# Side-chain edits in a minibinder for a bacterial GCN5 N-acetyltransferase

The site on this bacterial GCN5 N-acetyltransferase poses a mixed chemical problem. Strand edges offer backbone hydrogen bonds, nearby aromatic and aliphatic side chains offer surface to bury, and polar loops border both. A binder must cover the nonpolar surface without stranding polar groups.

Target sequence: MLPLLYKYYSSGIWLTDDERDLVGVAYFAPERMTEGTWNLYLIAIHPKYQKRGRGTALLAQIEKMLVERGERILLVETSGLESFKYVRDFYHKCGFEEEARIRDFYQVGEDKIVFRKVLVT

Starting sequence of the 90-residue binder: MKKKLEKKLKKKLKKLKKVMKKILKKMGGKENATVKVSDGDDDDDDEFFFKISREEVRKIIRFLDDVLESIENGKPPFVTIRFFRLFAVR

The predicted pose of the binder on its target:
Amino acid sequence: MLPLLYKYYSSGIWLTDDERDLVGVAYFAPERMTEGTWNLYLIAIHPKYQKRGRGTALLAQIEKMLVERGERILLVETSGLESFKYVRDFYHKCGFEEEARIRDFYQVGEDKIVFRKVLVT
Amino acid sequence: MKKKLEKKLKKKLKKLKKVMKKILKKMGGKENATVKVSDGDDDDDDEFFFKISREEVRKIIRFLDDVLESIENGKPPFVTIRFFRLFAVR
Repeated sequence: MLPLLYKYYSSGIWLTDDERDLVGVAYFAPERMTEGTWNLYLIAIHPKYQKRGRGTALLAQIEKMLVERGERILLVETSGLESFKYVRDFYHKCGFEEEARIRDFYQVGEDKIVFRKVLVT
Repeated sequence: MKKKLEKKLKKKLKKLKKVMKKILKKMGGKENATVKVSDGDDDDDDEFFFKISREEVRKIIRFLDDVLESIENGKPPFVTIRFFRLFAVR
């Protein structure tokens, strides 16, 4: 029973950035069948606080939490469409690198782009 | 952002809001909930859960309302979202 208890406990994390108003939210969780790999499933910044470094700060907070937990890799995926270039630029600025592209993943002409950042201290 | 893509984001955000409202309703008077999350249908070895408080659920719902209003008013959203499925657990 001991190995069962430790193996089956795994949880994702909701993080809110809430100073006076709710600035941003994020959800991230471990990647199944891996040791120390996590996925960022959602990051969003309130329209009032966009373009003021709050996305970068929230993501840095996520990374700090994961580093403190001894985790190794953070993955995030987004669209390859031109209209999503600003999101891809955001991840580049945050030190993520494009790790993979799956062509036509969402539909013809819309690729999935996977970004990766190493979290080792 | 193109109109087609904006529509997809709105649909995803509305679905997330609906899930959060369902969680809040199922919590009743409880302070916290543990929510089961699966990457696939109902199959699986490696399910994971997250804990969330009533206050956090309410804050996320309010946040989603604000973001959805911004999109409907033509303001560009800053959001990325991957598809995921949530199953509420009491």

All structures and binding effects described here are computed, not measured. Edits always refer to the binder. Each mutant is compared with the parent sequence, the best design up to that point.

## Helix 2, the N-terminus and strand 2

F63Y adds a hydroxyl to a helix 2 ring that rests on target L22, G24, V25, A44, I45 and H46. For this mutant, predicted affinity declines. No reliable complex emerges, perhaps because this largely nonpolar patch cannot satisfy a buried hydroxyl.

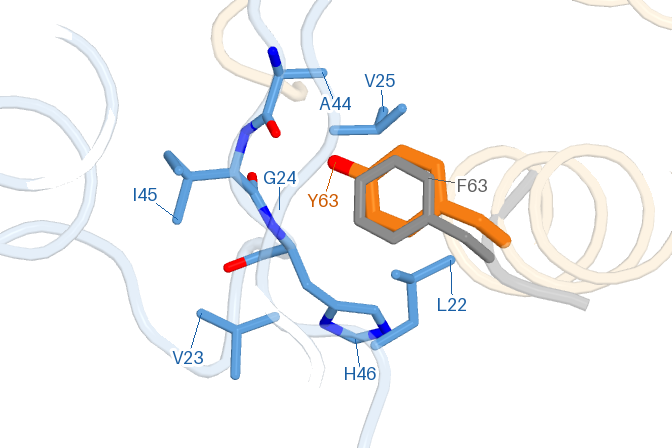
F63Y beside target L22, V25, A44 and H46, with the old side chain gray, the new one orange and target residues blue. Here and below, any dashes link polar atoms that lie close in one sampled model; a bond that most other predictions lack is treated as absent in the text.

D66S shortens a helix 2 residue that touches and hydrogen-bonds to target H46. The modelled grip tightens, and this mutant becomes the parent sequence. Serine keeps the hydrogen bond, binder V67 reaches H46, and binder F63 trades target I45 for V23. A small neutral group probably costs less to bury than a carboxylate.

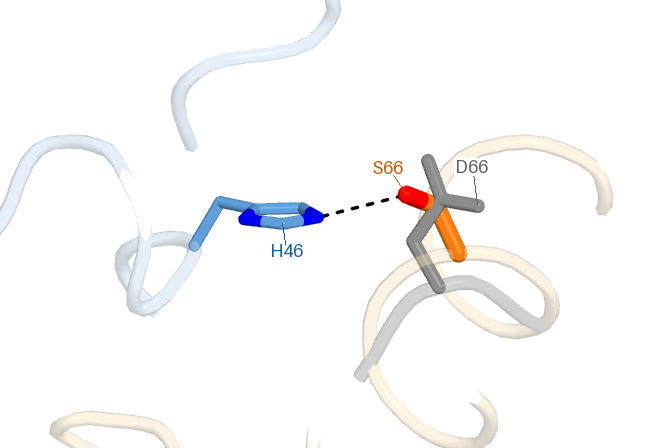
D66S beside target H46.

K2N changes an N-terminal lysine with no consistent target contact. Once it is introduced, the predicted interaction weakens. Asparagine only grazes target S83, and binder P77 gains a backbone hydrogen bond to target Y86, so the contacts do not explain the decline.

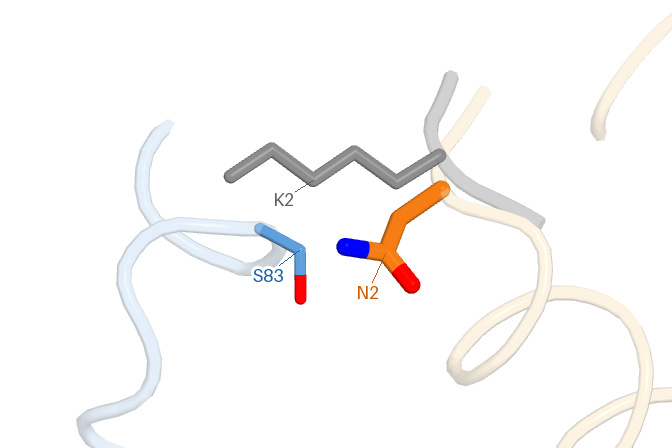
K2N near target S83.

S66E places a longer, acidic side chain where serine hydrogen-bonds to target H46. The prediction is that binding weakens. The model finds no dependable arrangement, consistent with a preference here for something small and uncharged.

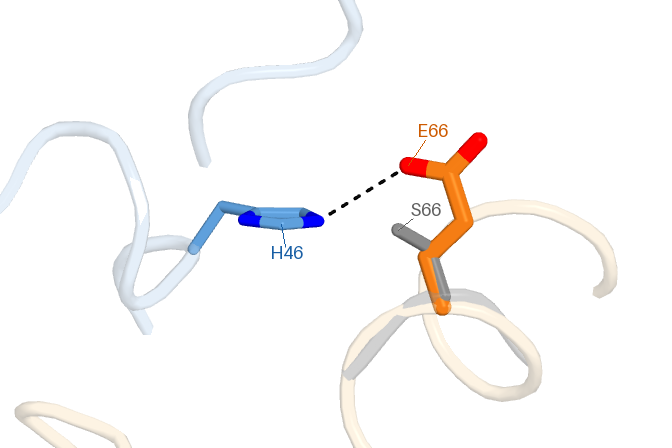
S66E beside target H46.

F50Y modifies the strand 2 ring lying against target G12, W14 and Y27. Computed affinity falls sharply. The binder no longer docks convincingly, suggesting that this recess cannot accommodate the hydroxyl.

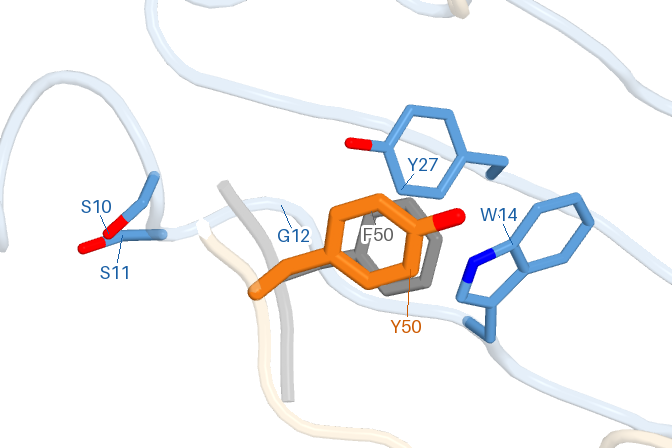
F50Y among target G12, W14 and Y27.

V67K replaces a helix 2 valine that contacts target H46 and P47. The modelled grip loosens greatly. No trustworthy pose remains, possibly because a long, charged side chain is hard to bury against these rings.

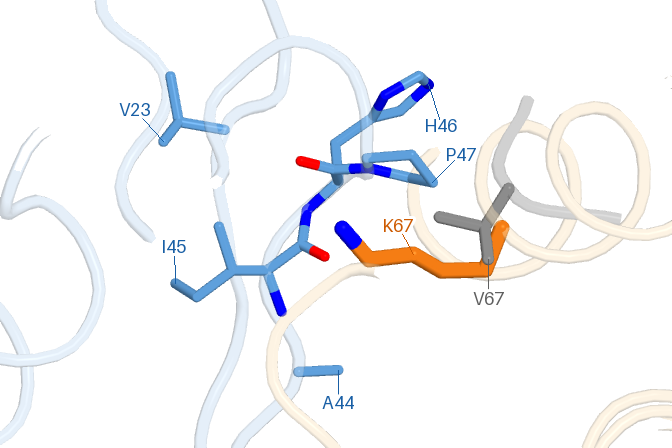
V67K, laid onto the earlier design's pose, near target H46 and P47.

## Strand 3 and the surrounding contacts

F78L alters a strand 3 residue nestled among target I45, Q50, Y86, V87 and F90. With this edit, the predicted interaction strengthens greatly, and the mutant becomes the parent sequence. Leucine retains all these contacts except Y86 and makes a backbone hydrogen bond with target I45. Elsewhere, binder L9, L16 and D39 engage target F84, L42 and Y41, respectively. The smaller hydrophobe may let the strand settle closer.

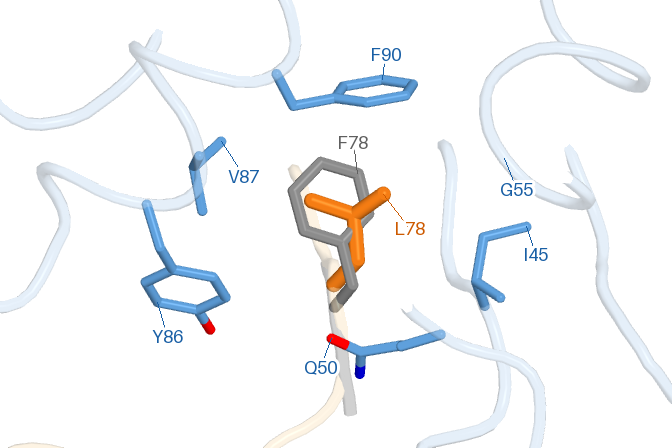
F78L among target I45, Q50, Y86, V87 and F90.

L9F + F84L changes helix 1 residue L9, which touches target F84, and the binder's own F84, a loop residue touching target Y27. Binding is expected to weaken greatly. Binder F9 still meets target F84, but binder L84 loses Y27, and binder L5, K8 and F48 each lose a contact. Either a shortened loop residue or a bulkier helix could be responsible.

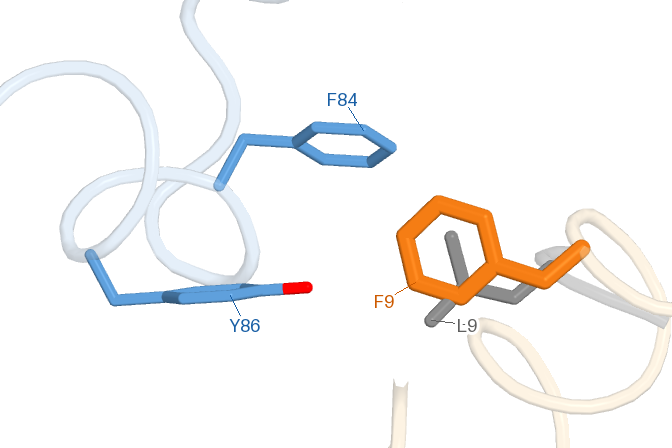
L9F near target F84 and Y86.

F49Y + V67F enlarges two residues: F49 in strand 2 touches target S11 and pairs with the G12 backbone, while V67 contacts target H46 and P47. Predicted affinity declines. Binder Y49 adds a backbone bond to target S10, and F67 extends to target A44 and I45, but helix 1 exchanges its K8 and L9 contacts with target F84, and its L42 contact, for one with W14. The binder may be shifting, though neither edit can be singled out.

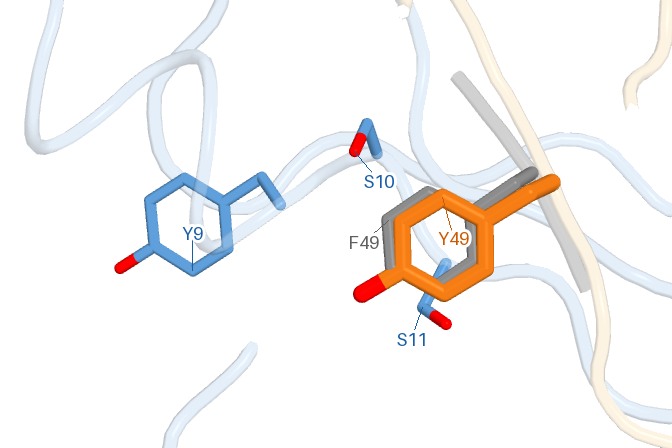
F49Y beside target Y9, S10 and S11.

I81V trims a strand 3 residue resting on target L42. The computed grip loosens. Valine still touches L42 but, one carbon smaller, probably fills the space less completely.

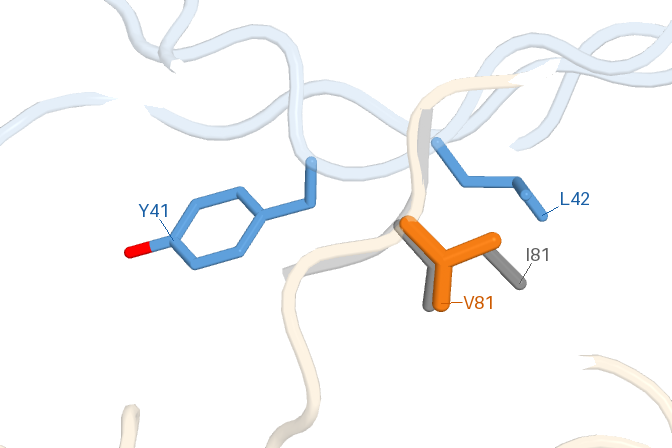
I81V beside target Y41 and L42.

S66D restores the original aspartate where serine now bonds to target H46 through both backbone and side chain. The predicted interaction weakens greatly. Although the starting design accommodated aspartate, this mutant has no credible pose. The present arrangement may be less tolerant of a carboxylate.

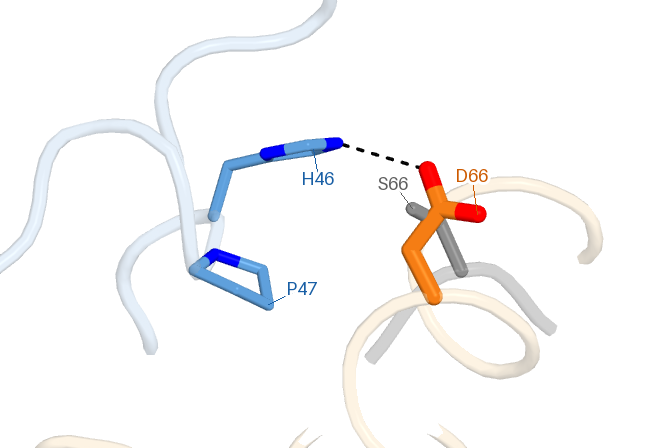
S66D beside target H46 and P47.

F50M substitutes a flexible chain for the ring against target G12, W14 and Y27. The model predicts much weaker binding. Methionine keeps only W14, and helix 1 loses contacts with target F84 and L42, although binder L78 gains target Y86. A flat ring seems necessary to fill this recess.

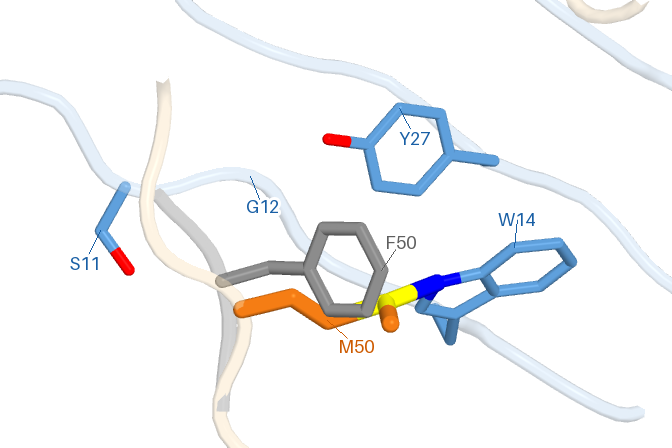
F50M among target G12, W14 and Y27.

F50M + L78R removes that same ring along with the leucine contacting target I45, Q50, V87 and F90. Computed affinity drops steeply. No reliable complex forms. Arginine is a poor chemical match for a mostly nonpolar pocket, but F50M alone is already very damaging, so arginine's share is unknown.

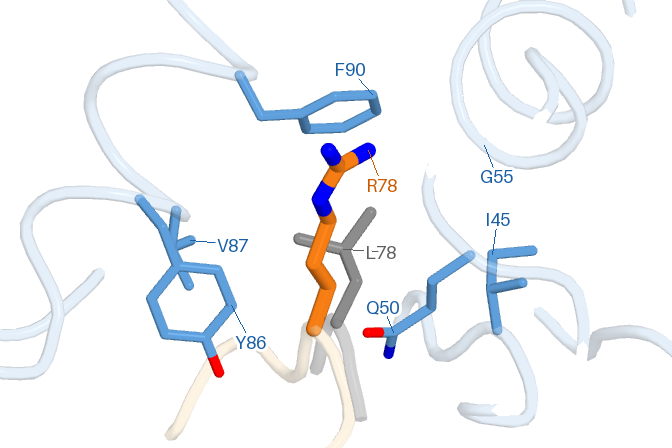
L78R among target I45, Q50, V87 and F90.

## Strand 2 and the preceding loop

F48H changes a loop residue that leans on target R32. The modelled grip tightens, and the edit joins the parent sequence. Histidine hydrogen-bonds to target Y27 and touches A29 and Y41, while binder E47 takes over the R32 contact. A ring that can both pack and hydrogen-bond apparently suits these tyrosines, outweighing lost contacts with target D18 and I45.

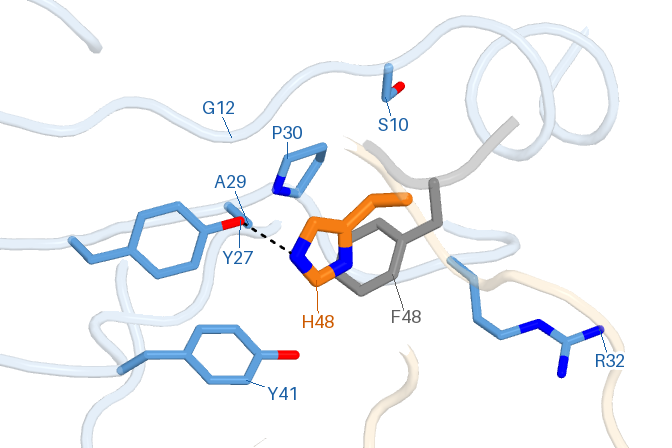
F48H near target Y27, A29, R32 and Y41.

F49L + F50L removes two rings: F49 lies along target Y9, S10 and S11 and pairs with G12, while F50 meets target G12, W14 and Y27. The predicted interaction becomes much weaker. Binder L49 only brushes S11 and G12, L50 loses G12, and H48 loses its bond to Y27. Leucines probably cover this stretch poorly, although their separate effects are unresolved.

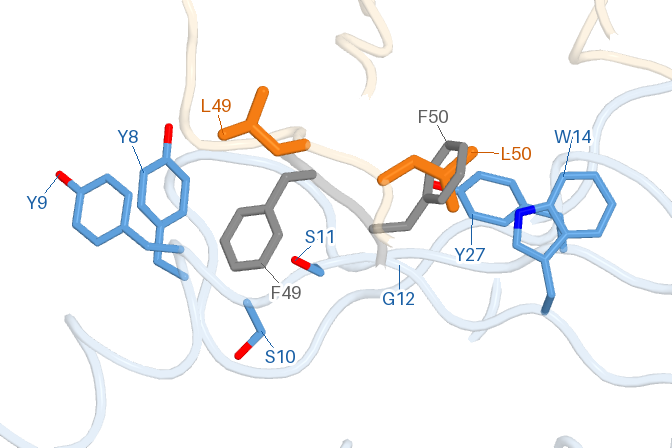
F49L + F50L near target S10, S11, G12, W14 and Y27.

F50M, now in the H48 background, again replaces the ring touching target G12, W14 and Y27. Binding is expected to weaken greatly. Methionine reaches W14 and Y27 but misses G12, and binder L16, H48 and F49 each lose a contact. Hydrophobicity alone appears insufficient here.

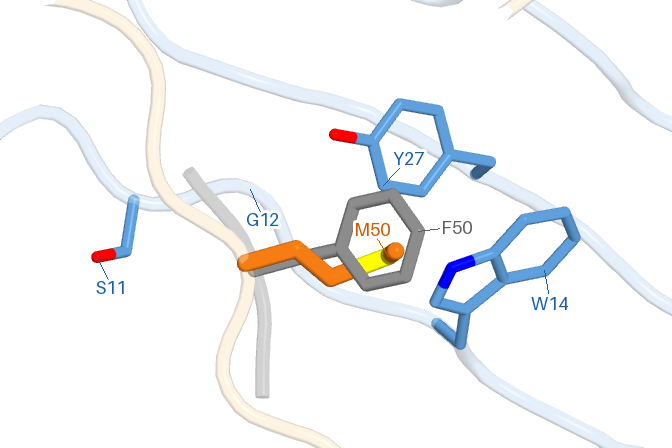
F50M beside target G12, W14 and Y27.

E47V removes a loop carboxylate that touches target R32. Predicted affinity holds about steady, and the parent sequence is retained. Valine contacts target K7 instead, suggesting that this peripheral position has interchangeable partners.

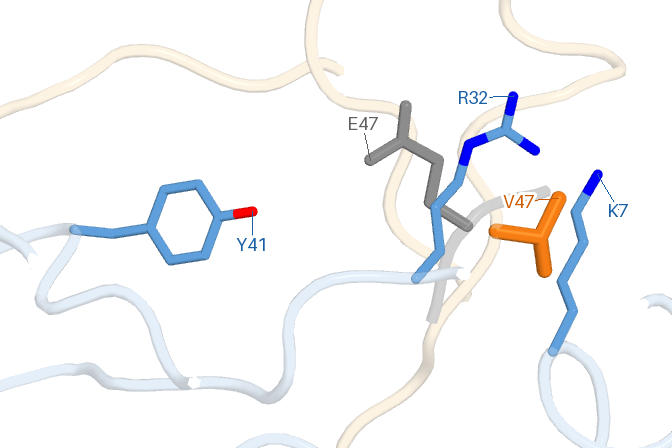
E47V near target K7, R32 and Y41.

## Helix 1 and the edge of strand 2

L5S makes a helix 1 residue polar where it rests on target S83 and F84. The computed grip stays much as it was, and the edit is not kept. Serine hydrogen-bonds to S83 and binder M1 reaches target Y86, but binder K8 and L9 leave target F84. Gains and losses plausibly cancel.

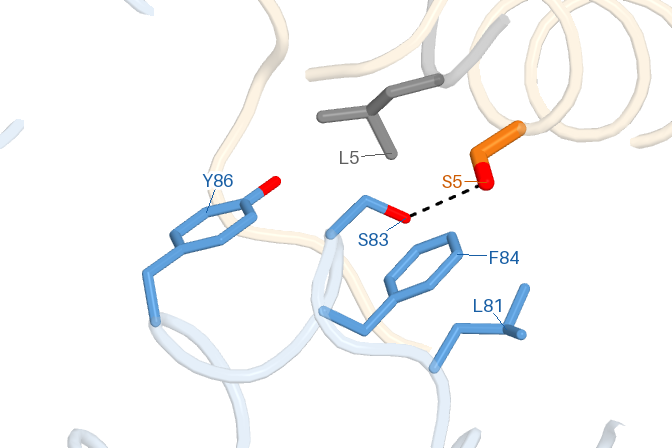
L5S near target S83, F84 and Y86.

L5D + F49Y changes that same leucine, touching target S83 and F84, and the ring that follows target Y9, S10 and S11 and pairs with G12. The predicted interaction strengthens, and both edits are kept. Binder D5 touches and hydrogen-bonds to S83, while Y49 bonds to the backbones of both S10 and G12. Binder M1 also meets target F84 and Y86, and the K2 backbone bonds to S83. Better anchoring at both sites may explain the gain, but neither edit is tested alone. F49Y also appears in the weaker V67F combination, so its value may depend on context.

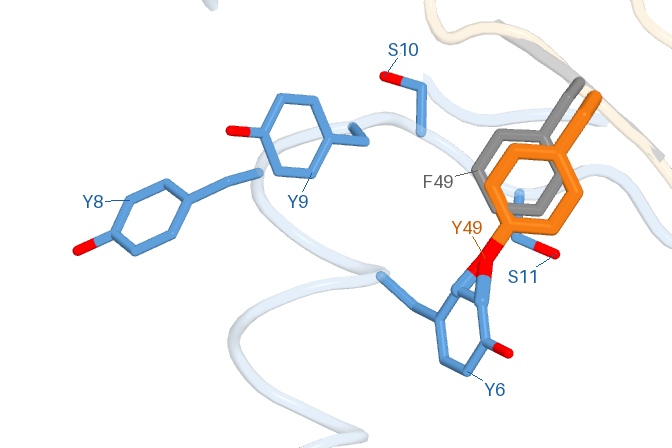
F49Y near target Y9, S10 and S11.

## The resulting interface

The best design carries L5D + F48H + F49Y + D66S + F78L. It has a confidently modelled interface and is predicted to bind far better than the starting design.

Final sequence: MKKKDEKKLKKKLKKLKKVMKKILKKMGGKENATVKVSDGDDDDDDEHYFKISREEVRKIIRFLDSVLESIENGKPPLVTIRFFRLFAVR

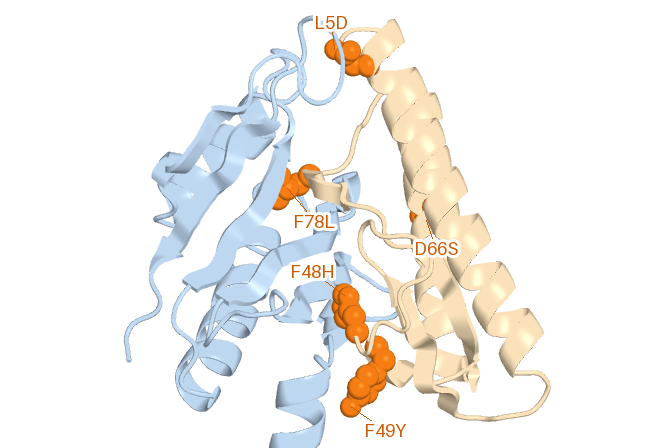
The final complex, with the target pale blue, the binder pale orange and side chains differing from the start as orange spheres.

The predictions favor backbone pairing at two target edges, S10 and G12 with binder strand 2, and Y41, I43 and I45 with strand 3, supported by closely fitted hydrophobes. Binder position 50 needs phenylalanine against target G12, W14 and Y27, and position 63 prefers it to tyrosine. Leucine suits position 78 near target V87 and F90, and isoleucine suits position 81 on target L42. Binder R82 supplies a salt bridge to target E77, although no mutant tests it.

Around this core, the models favor serine at 66 for target H46, histidine at 48 for target Y27 and, as a pair, aspartate at 5 with tyrosine at 49. Position 47 tolerates either glutamate or valine. The changes to avoid are hydroxyls on the rings at 50 and 63, methionine at 50, acidic residues at 66, lysine at 67, valine at 81 and asparagine at 2.